Our target is DauA, an acyl carrier protein of anthracycline biosynthesis in actinomycetes. The site spans helices and neighbouring loops, where exposed leucines lie among polar and charged residues, many of them acidic.

Here is the target sequence: MAELSLAELREIMRQSLGEDEVPDLADADTVTFEDLGLDSLAVLETVNHIERTYGVKLPEEELAEIRTPHSMLIFVNERLRAAV

We start from a 72-residue minibinder with two helices: SDAEDAAEERSAVEEAAAIVLYARRLADEAGGEAGEPLWPVYRATLETARPKVLRLKRVLRRRRRARRRLRQ

Every structure and outcome we discuss comes from computational prediction and assessment of the interface, not from measurement. Each design is compared with the best so far, which we call the reference.

We begin with A16R+R24A, on the binder's first helix. Ala16 rests on target Leu41, while Arg24 forms a salt bridge with target Glu51, hydrogen-bonds to the Leu58 backbone and lies against Leu63. The result is a much poorer predicted binder, with no reliable placement on the target. Losing the arginine's contacts is a plausible cause, though the new charge at 16 may contribute.

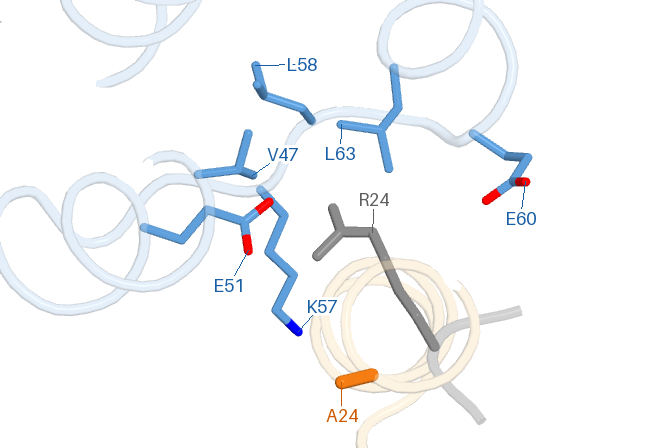
R24A is overlaid on the reference pose, with the old side chain gray, the new one orange, and target residues including Glu51, Leu58 and Leu63 blue. Here and below, any dashes link polar atoms that lie close in one sampled model; the text counts only contacts that most of the models share.

On the second helix, L46M replaces a leucine that touches target Leu41 and Asn48. This design is a poorer predicted binder. The methionine finds no steady partner and the binder shifts, its Trp39 moving from target Lys57 to Glu51 and Arg52. Leucine's branched shape may seat this helix better than a flexible chain does.

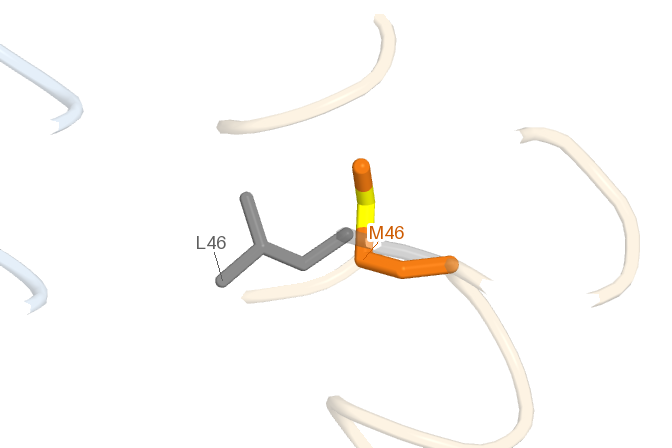
L46M is shown with the old binder laid onto the new pose.

Next comes P37V+W39R+R43Q. Binder Pro37 has no steady contact, Trp39 lies on target Lys57, and Arg43 meets target Asn48 and the like-charged Arg52. We get a comparable predicted binder and keep the starting reference. Arg39 pairs with target Glu51 but sits near the positive Lys57, while Gln43 still touches Arg52. Binder Arg24 also loses target Leu63, so gains and losses may cancel.

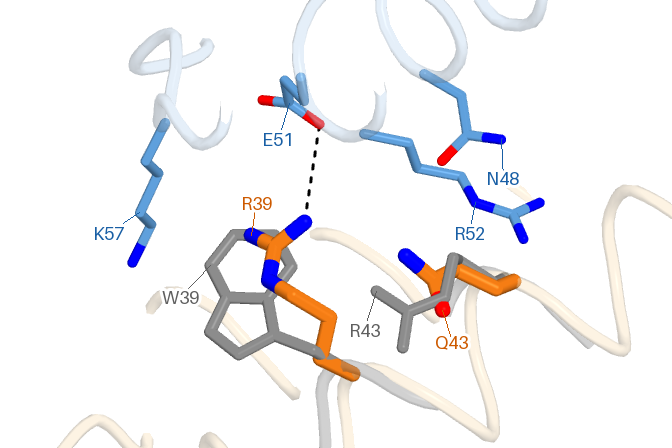
R43Q and W39R appear with target Asn48, Glu51, Arg52 and Lys57.

In A17M+R24Q+A49S, the arginine that holds target Glu51 changes along with two alanines. Binder Ala17 grazes target Ser40, Leu41 and Leu44, and Ala49 grazes Leu41. This is a far poorer predicted binder, without a dependable pose. Glutamine cannot supply the salt bridge, which may explain it, although no change is isolated.

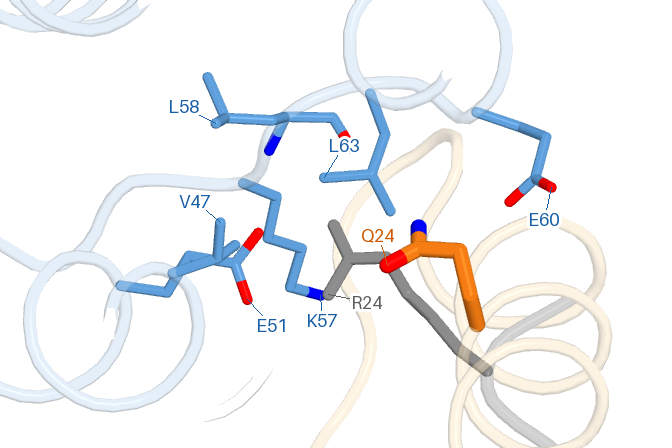
R24Q is overlaid on the reference pose beside target Glu51, Leu58 and Leu63.

Now take A17E+A34V+W39M. Binder Ala17 lightly touches the target around Ser40, Ala34 has no steady partner, and Trp39 leans on target Lys57. The combination makes a much poorer predicted binder. It cannot be placed with confidence, so we have no contacts to tell us which change is responsible.

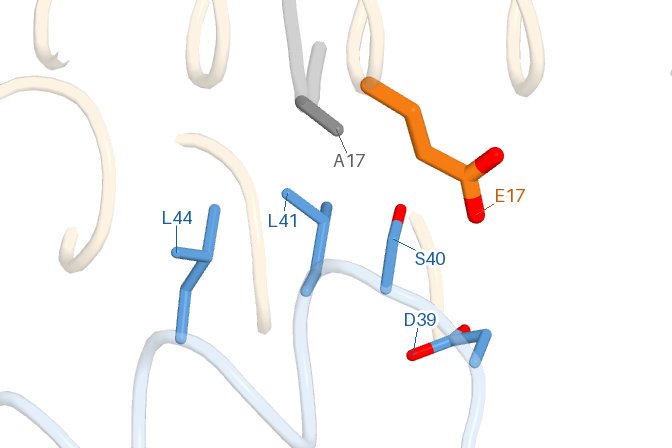
A17E appears with target Asp39, Ser40, Leu41 and Leu44.

R24M+D28M replaces the binder's partner for target Glu51, along with an aspartate that brushes target Pro59 and Glu60. Here we have a far poorer predicted binder with no settled pose. Methionine keeps much of arginine's greasy stem but lacks its charge and hydrogen-bond donors, suggesting that packing alone is insufficient at 24.

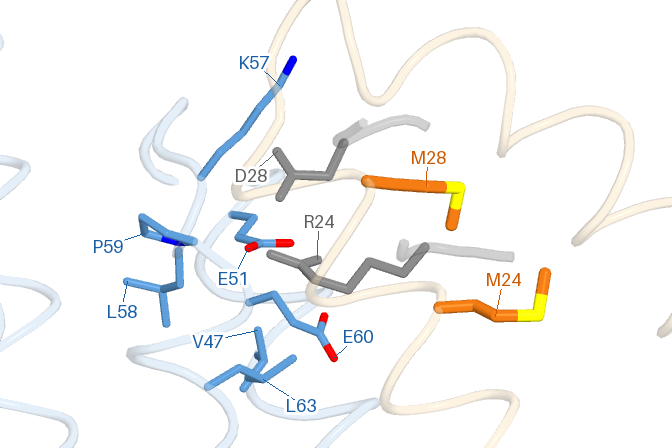
R24M and D28M are overlaid on the reference pose near target Glu51, Pro59 and Glu60.

A16L enlarges the binder alanine that rests on target Leu41. It gives a better predicted binder and becomes the reference. Leu16 itself only skims Leu41 in this model, but binder Ala17 and Ala49 now settle against that residue as Leu46 leaves it. Binder Arg50 also gains a hydrogen bond to the backbone of target Leu17. The benefit seems to come from how both helices sit around Leu41.

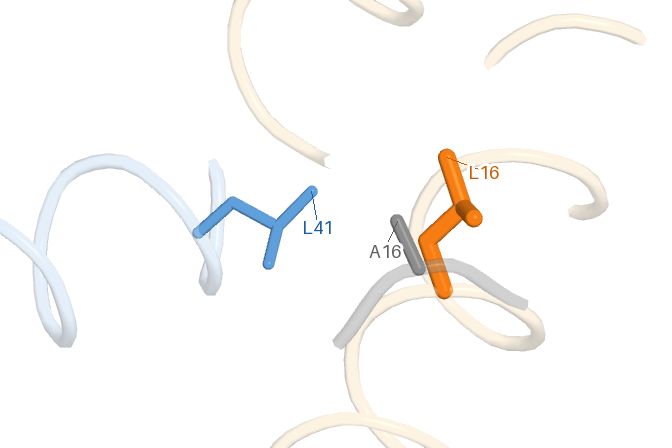
A16L is shown beside target Leu41.

To that we add A17V+P51R. Binder Ala17 now touches target Leu41, whereas Pro51 has no steady contact. This design is a better predicted binder, and both changes carry forward. Val17 spans target Ser40, Leu41 and Leu44, and binder Arg50 gains contact with Leu41. Fuller packing by valine is a likely reason, but removing a helical proline could also help, even though the new Arg51 finds no partner.

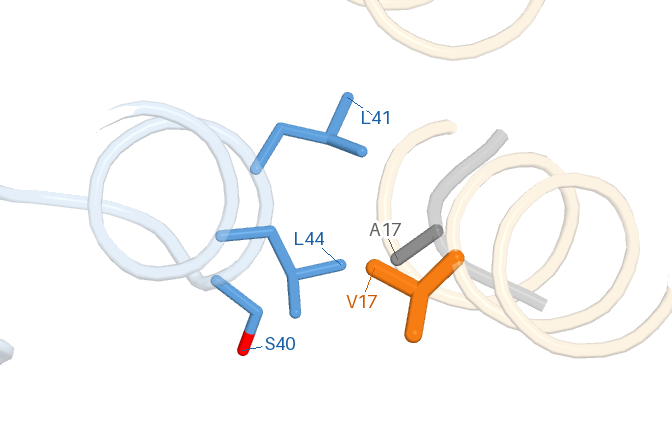
A17V appears with target Ser40, Leu41 and Leu44.

L16A+W39R+A49L swaps the sizes of two binder residues on target Leu41 and replaces the tryptophan on target Lys57. The outcome is a much poorer predicted binder. Ala16 still meets Leu41, but Leu49 hardly does, and Arg39 brings positive charge near target Lys57. That repulsion and the reversal of the helpful A16L probably outweigh a new salt bridge from binder Asp28 to the same lysine.

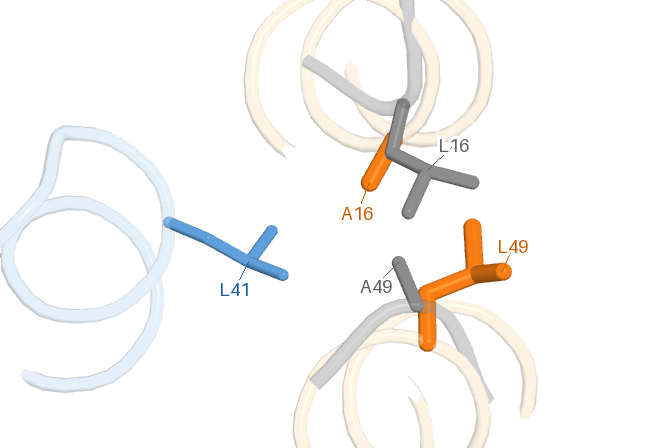
L16A and A49L are shown with target Leu41.

With V17A+W39D, we trim the valine on target Ser40, Leu41 and Leu44 and put an acid in place of the tryptophan on target Lys57. This proves a far poorer predicted binder, and its position is uncertain. Aspartate might seem a good match for lysine, but both changes remove nonpolar surface, which may matter more.

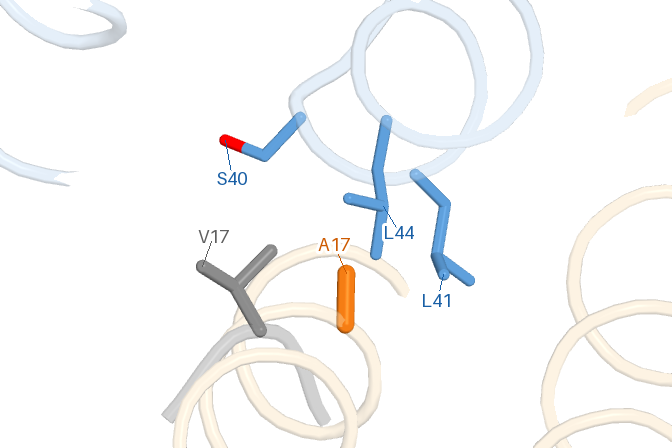
V17A appears with target Ser40, Leu41 and Leu44.

Consider R24Y+R25H+L54H. Binder Arg24 and Arg25 pair with target Glu51 and Glu60 respectively, and Leu54 just reaches target Glu21. We obtain a much poorer predicted binder that lacks a trustworthy pose. Tyrosine is neutral and histidine mostly so, making the loss of those salt bridges a reasonable explanation.

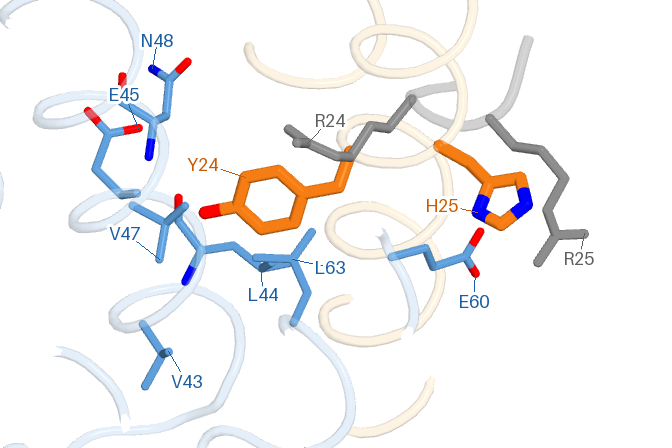
R24Y and R25H are overlaid on the reference pose near target Leu44, Asn48, Glu60 and Leu63.

V17E+P37V+W39M changes the valine on target Ser40, Leu41 and Leu44, a proline with no steady contact, and the tryptophan on target Lys57. The design is a better predicted binder, so all three changes enter the reference. Glu17 hydrogen-bonds to target Ser40, and Met39 keeps the Lys57 contact. Binder Leu21 now reaches target Ala64, while Arg24 and Arg25 lie against target Glu60.

The serine's hydroxyl suits a carboxylate, and the first helix may be better seated, but we cannot divide the credit. Notice that Glu17 and Met39 also appeared in a much poorer design, alongside A34V and without Leu16, Val37 or Arg51. Their value apparently depends on the surrounding sequence.

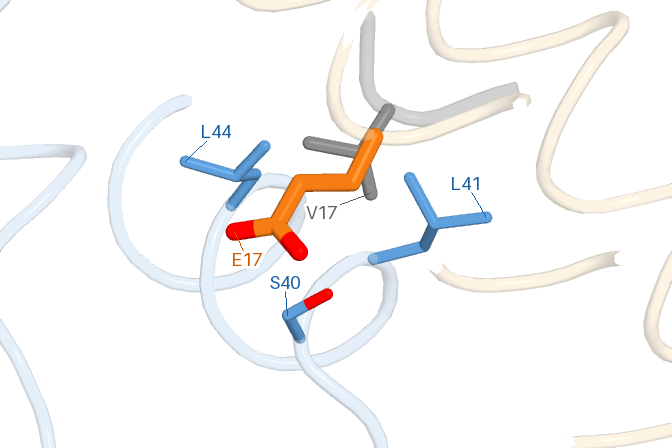
V17E is shown with target Ser40, Leu41 and Leu44.

We turn to L46M+R50N. Binder Leu46 now touches target Leu44 and Asn48, while Arg50 pairs with target Glu21 and lies along Leu41 and Glu45. This is a far poorer predicted binder. Met46 keeps its neighbours and adds Glu45, but Asn50 retains only Leu41, and binder Arg25 loses its salt bridge to target Glu60. A short, neutral residue at 50 probably serves this acidic patch badly, though L46M was also unfavorable alone.

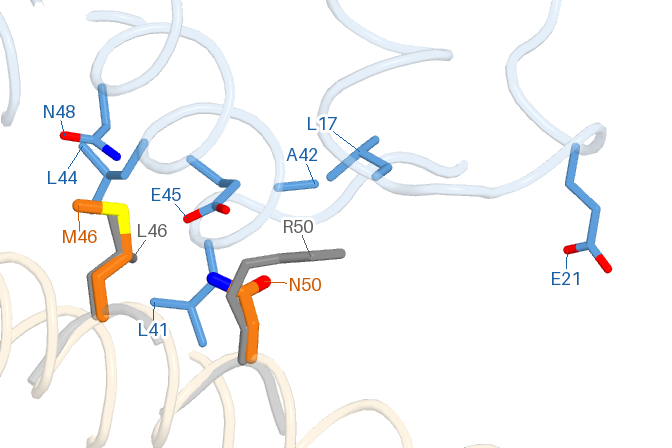
L46M and R50N appear with target Glu21, Leu41, Leu44, Glu45 and Asn48.

R24Q now comes by itself. In the reference, this arginine bridges to target Glu51, bonds to the Leu58 backbone, and touches the target's Lys57, Glu60 and Leu63. The single change yields a much poorer predicted binder with no reliable pose. Here we can assign the effect to position 24, where glutamine presumably lacks the reach and charge to hold helix and loop together.

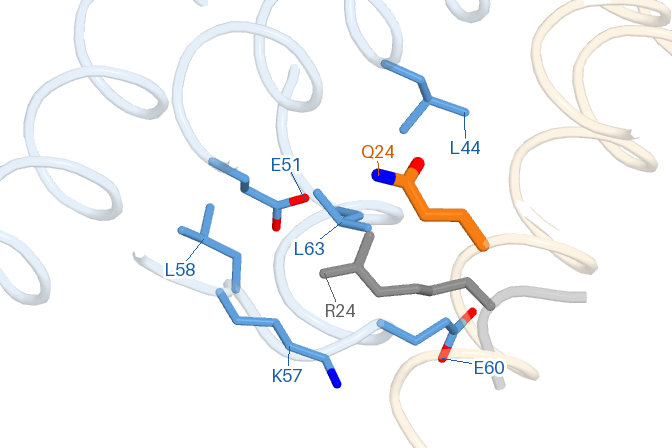
R24Q is overlaid on the reference pose among target Glu51, Lys57, Leu58, Glu60 and Leu63.

E17L+R43W+R50E alters three polar binder residues. Glu17 bonds to target Ser40, Arg43 bonds to target Asn48 beside Arg52, and Arg50 pairs with target Glu21. A far poorer predicted binder results. The new leucine touches target Leu41 and Trp43 keeps the Asn48 bond, but Glu50 loses the salt bridge and sits near target Asp39. Repulsion there is plausibly part of the cost.

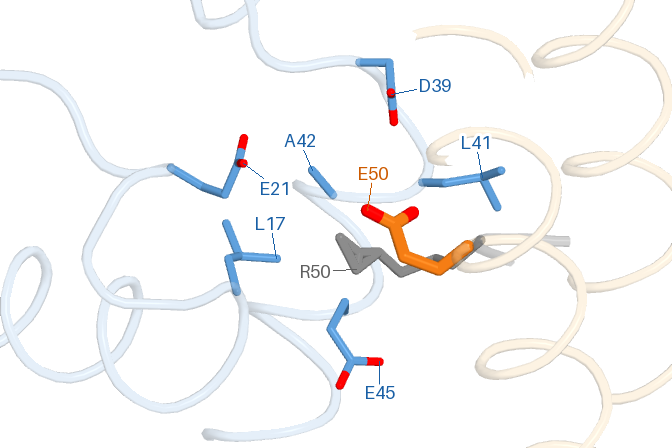
R50E is shown with target Glu21, Asp39, Leu41 and Glu45.

In L16F+R24K+Y42N, we replace the leucine on target Leu41, the arginine on target Glu51, and a tyrosine that skims target Leu44 and Leu63. The design is a much poorer predicted binder and cannot be placed reliably. Lysine preserves the charge at 24, so arginine's broad hydrogen-bonding head may matter too, although the other changes cloud that inference.

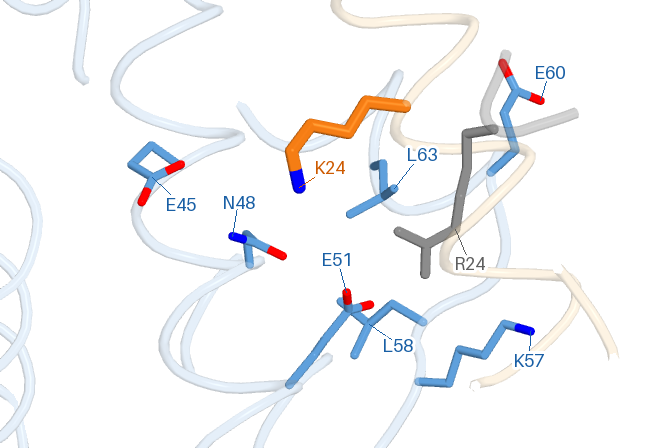
R24K is overlaid on the reference pose near target Glu51, Leu58 and Glu60.

R43W, alone, changes the arginine that bonds to target Asn48 and rests against the like-charged Arg52. It makes a far poorer predicted binder. Trp43 keeps the hydrogen bond and the Arg52 contact, so local contacts explain little. Farther off, binder Leu21 loses target Ala64, and Arg24 and Arg25 lose their packing against target Glu60. The same losses accompanied E17L+R43W+R50E, suggesting that the bulky ring unsettles the other helix.

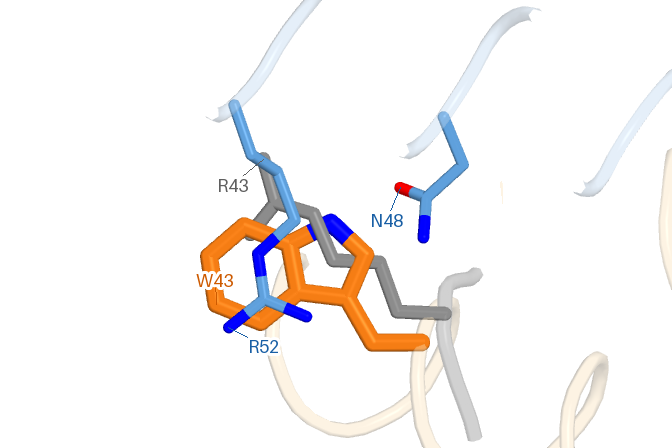
R43W appears with target Asn48 and Arg52.

R24E+M39F+R50K changes the binder's partners for target Glu51, Lys57 and Glu21, in that order. We get a much poorer predicted binder, with no convincing pose. A glutamate at 24 would face the acidic Glu51, which is a likely problem whatever the other changes do.

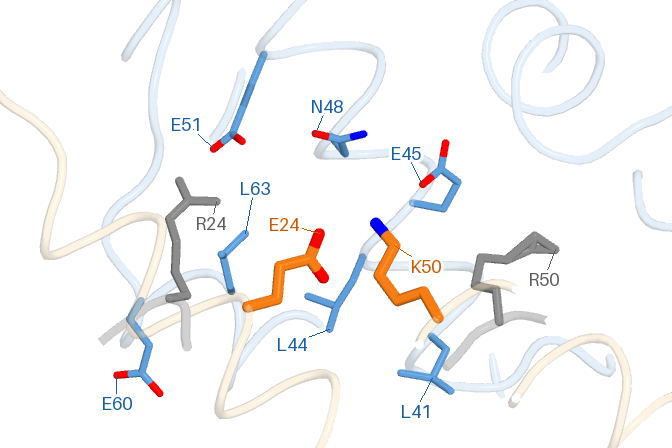
R24E and R50K are overlaid on the reference pose with target Leu41, Glu45, Glu51 and Glu60.

V20A+R50K shrinks a valine in light contact with target Leu41 and Leu44, and replaces the arginine spanning target Glu21, Leu41 and Glu45. This design is a far poorer predicted binder. Ala20 only grazes Leu44, and Lys50 pairs with Glu45 while giving up Glu21 and Leu41. Charge alone may be insufficient at 50, though the smaller residue at 20 could share the blame.

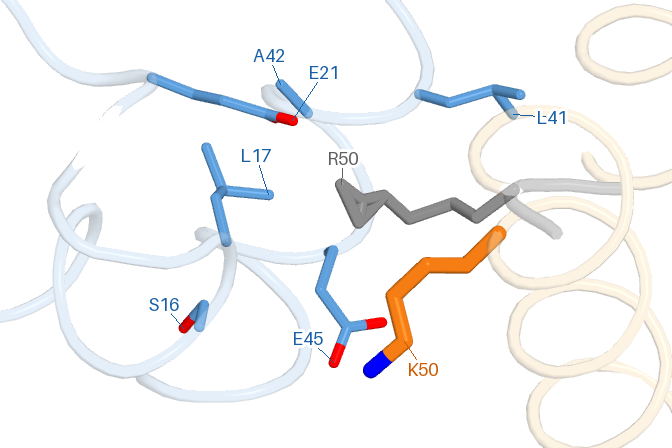
R50K is shown with target Glu21, Leu41 and Glu45.

The best design overall therefore carries A16L+A17E+P37V+W39M+P51R. It is a much better predicted binder than the start, and its interface is modelled with confidence.

Here is its sequence: SDAEDAAEERSAVEELEAIVLYARRLADEAGGEAGEVLMPVYRATLETARRKVLRLKRVLRRRRRARRRLRQ

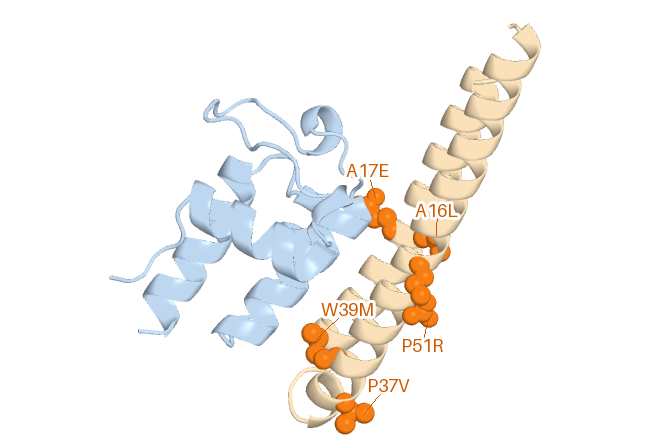
The whole complex shows the target in pale blue and the binder in pale orange, with side chains that differ from the start as orange spheres.

So what does this target want from a binder? The predictions most clearly favor arginine at binder position 24, reaching target Glu51 and the Leu58 backbone. Every design that replaces it loses a reliable pose. They also favor arginine at 50, spanning target Glu21, Leu41 and Glu45, although that evidence comes from combined changes. Binder Arg25 and Lys57 add salt bridges to target Glu60 and Asp39.

Between these charges, the models favor aliphatic side chains, with binder Leu16, Ala49 and Val53 around target Leu41, and binder Leu21 and Leu46 on target Leu44. Binder position 17 can pack with valine or, in a suitable background, bond to target Ser40 with glutamate. At 39, either methionine or tryptophan can lie along target Lys57. Replacing the binder's helical prolines accompanies gains but is never tested alone.

The predictions argue against methionine at 46, tryptophan at 43, and shorter, neutral or acidic residues at 24 and 50. What they favor is a snug nonpolar fit around the target's exposed leucines, with arginines reaching the acidic residues on either side.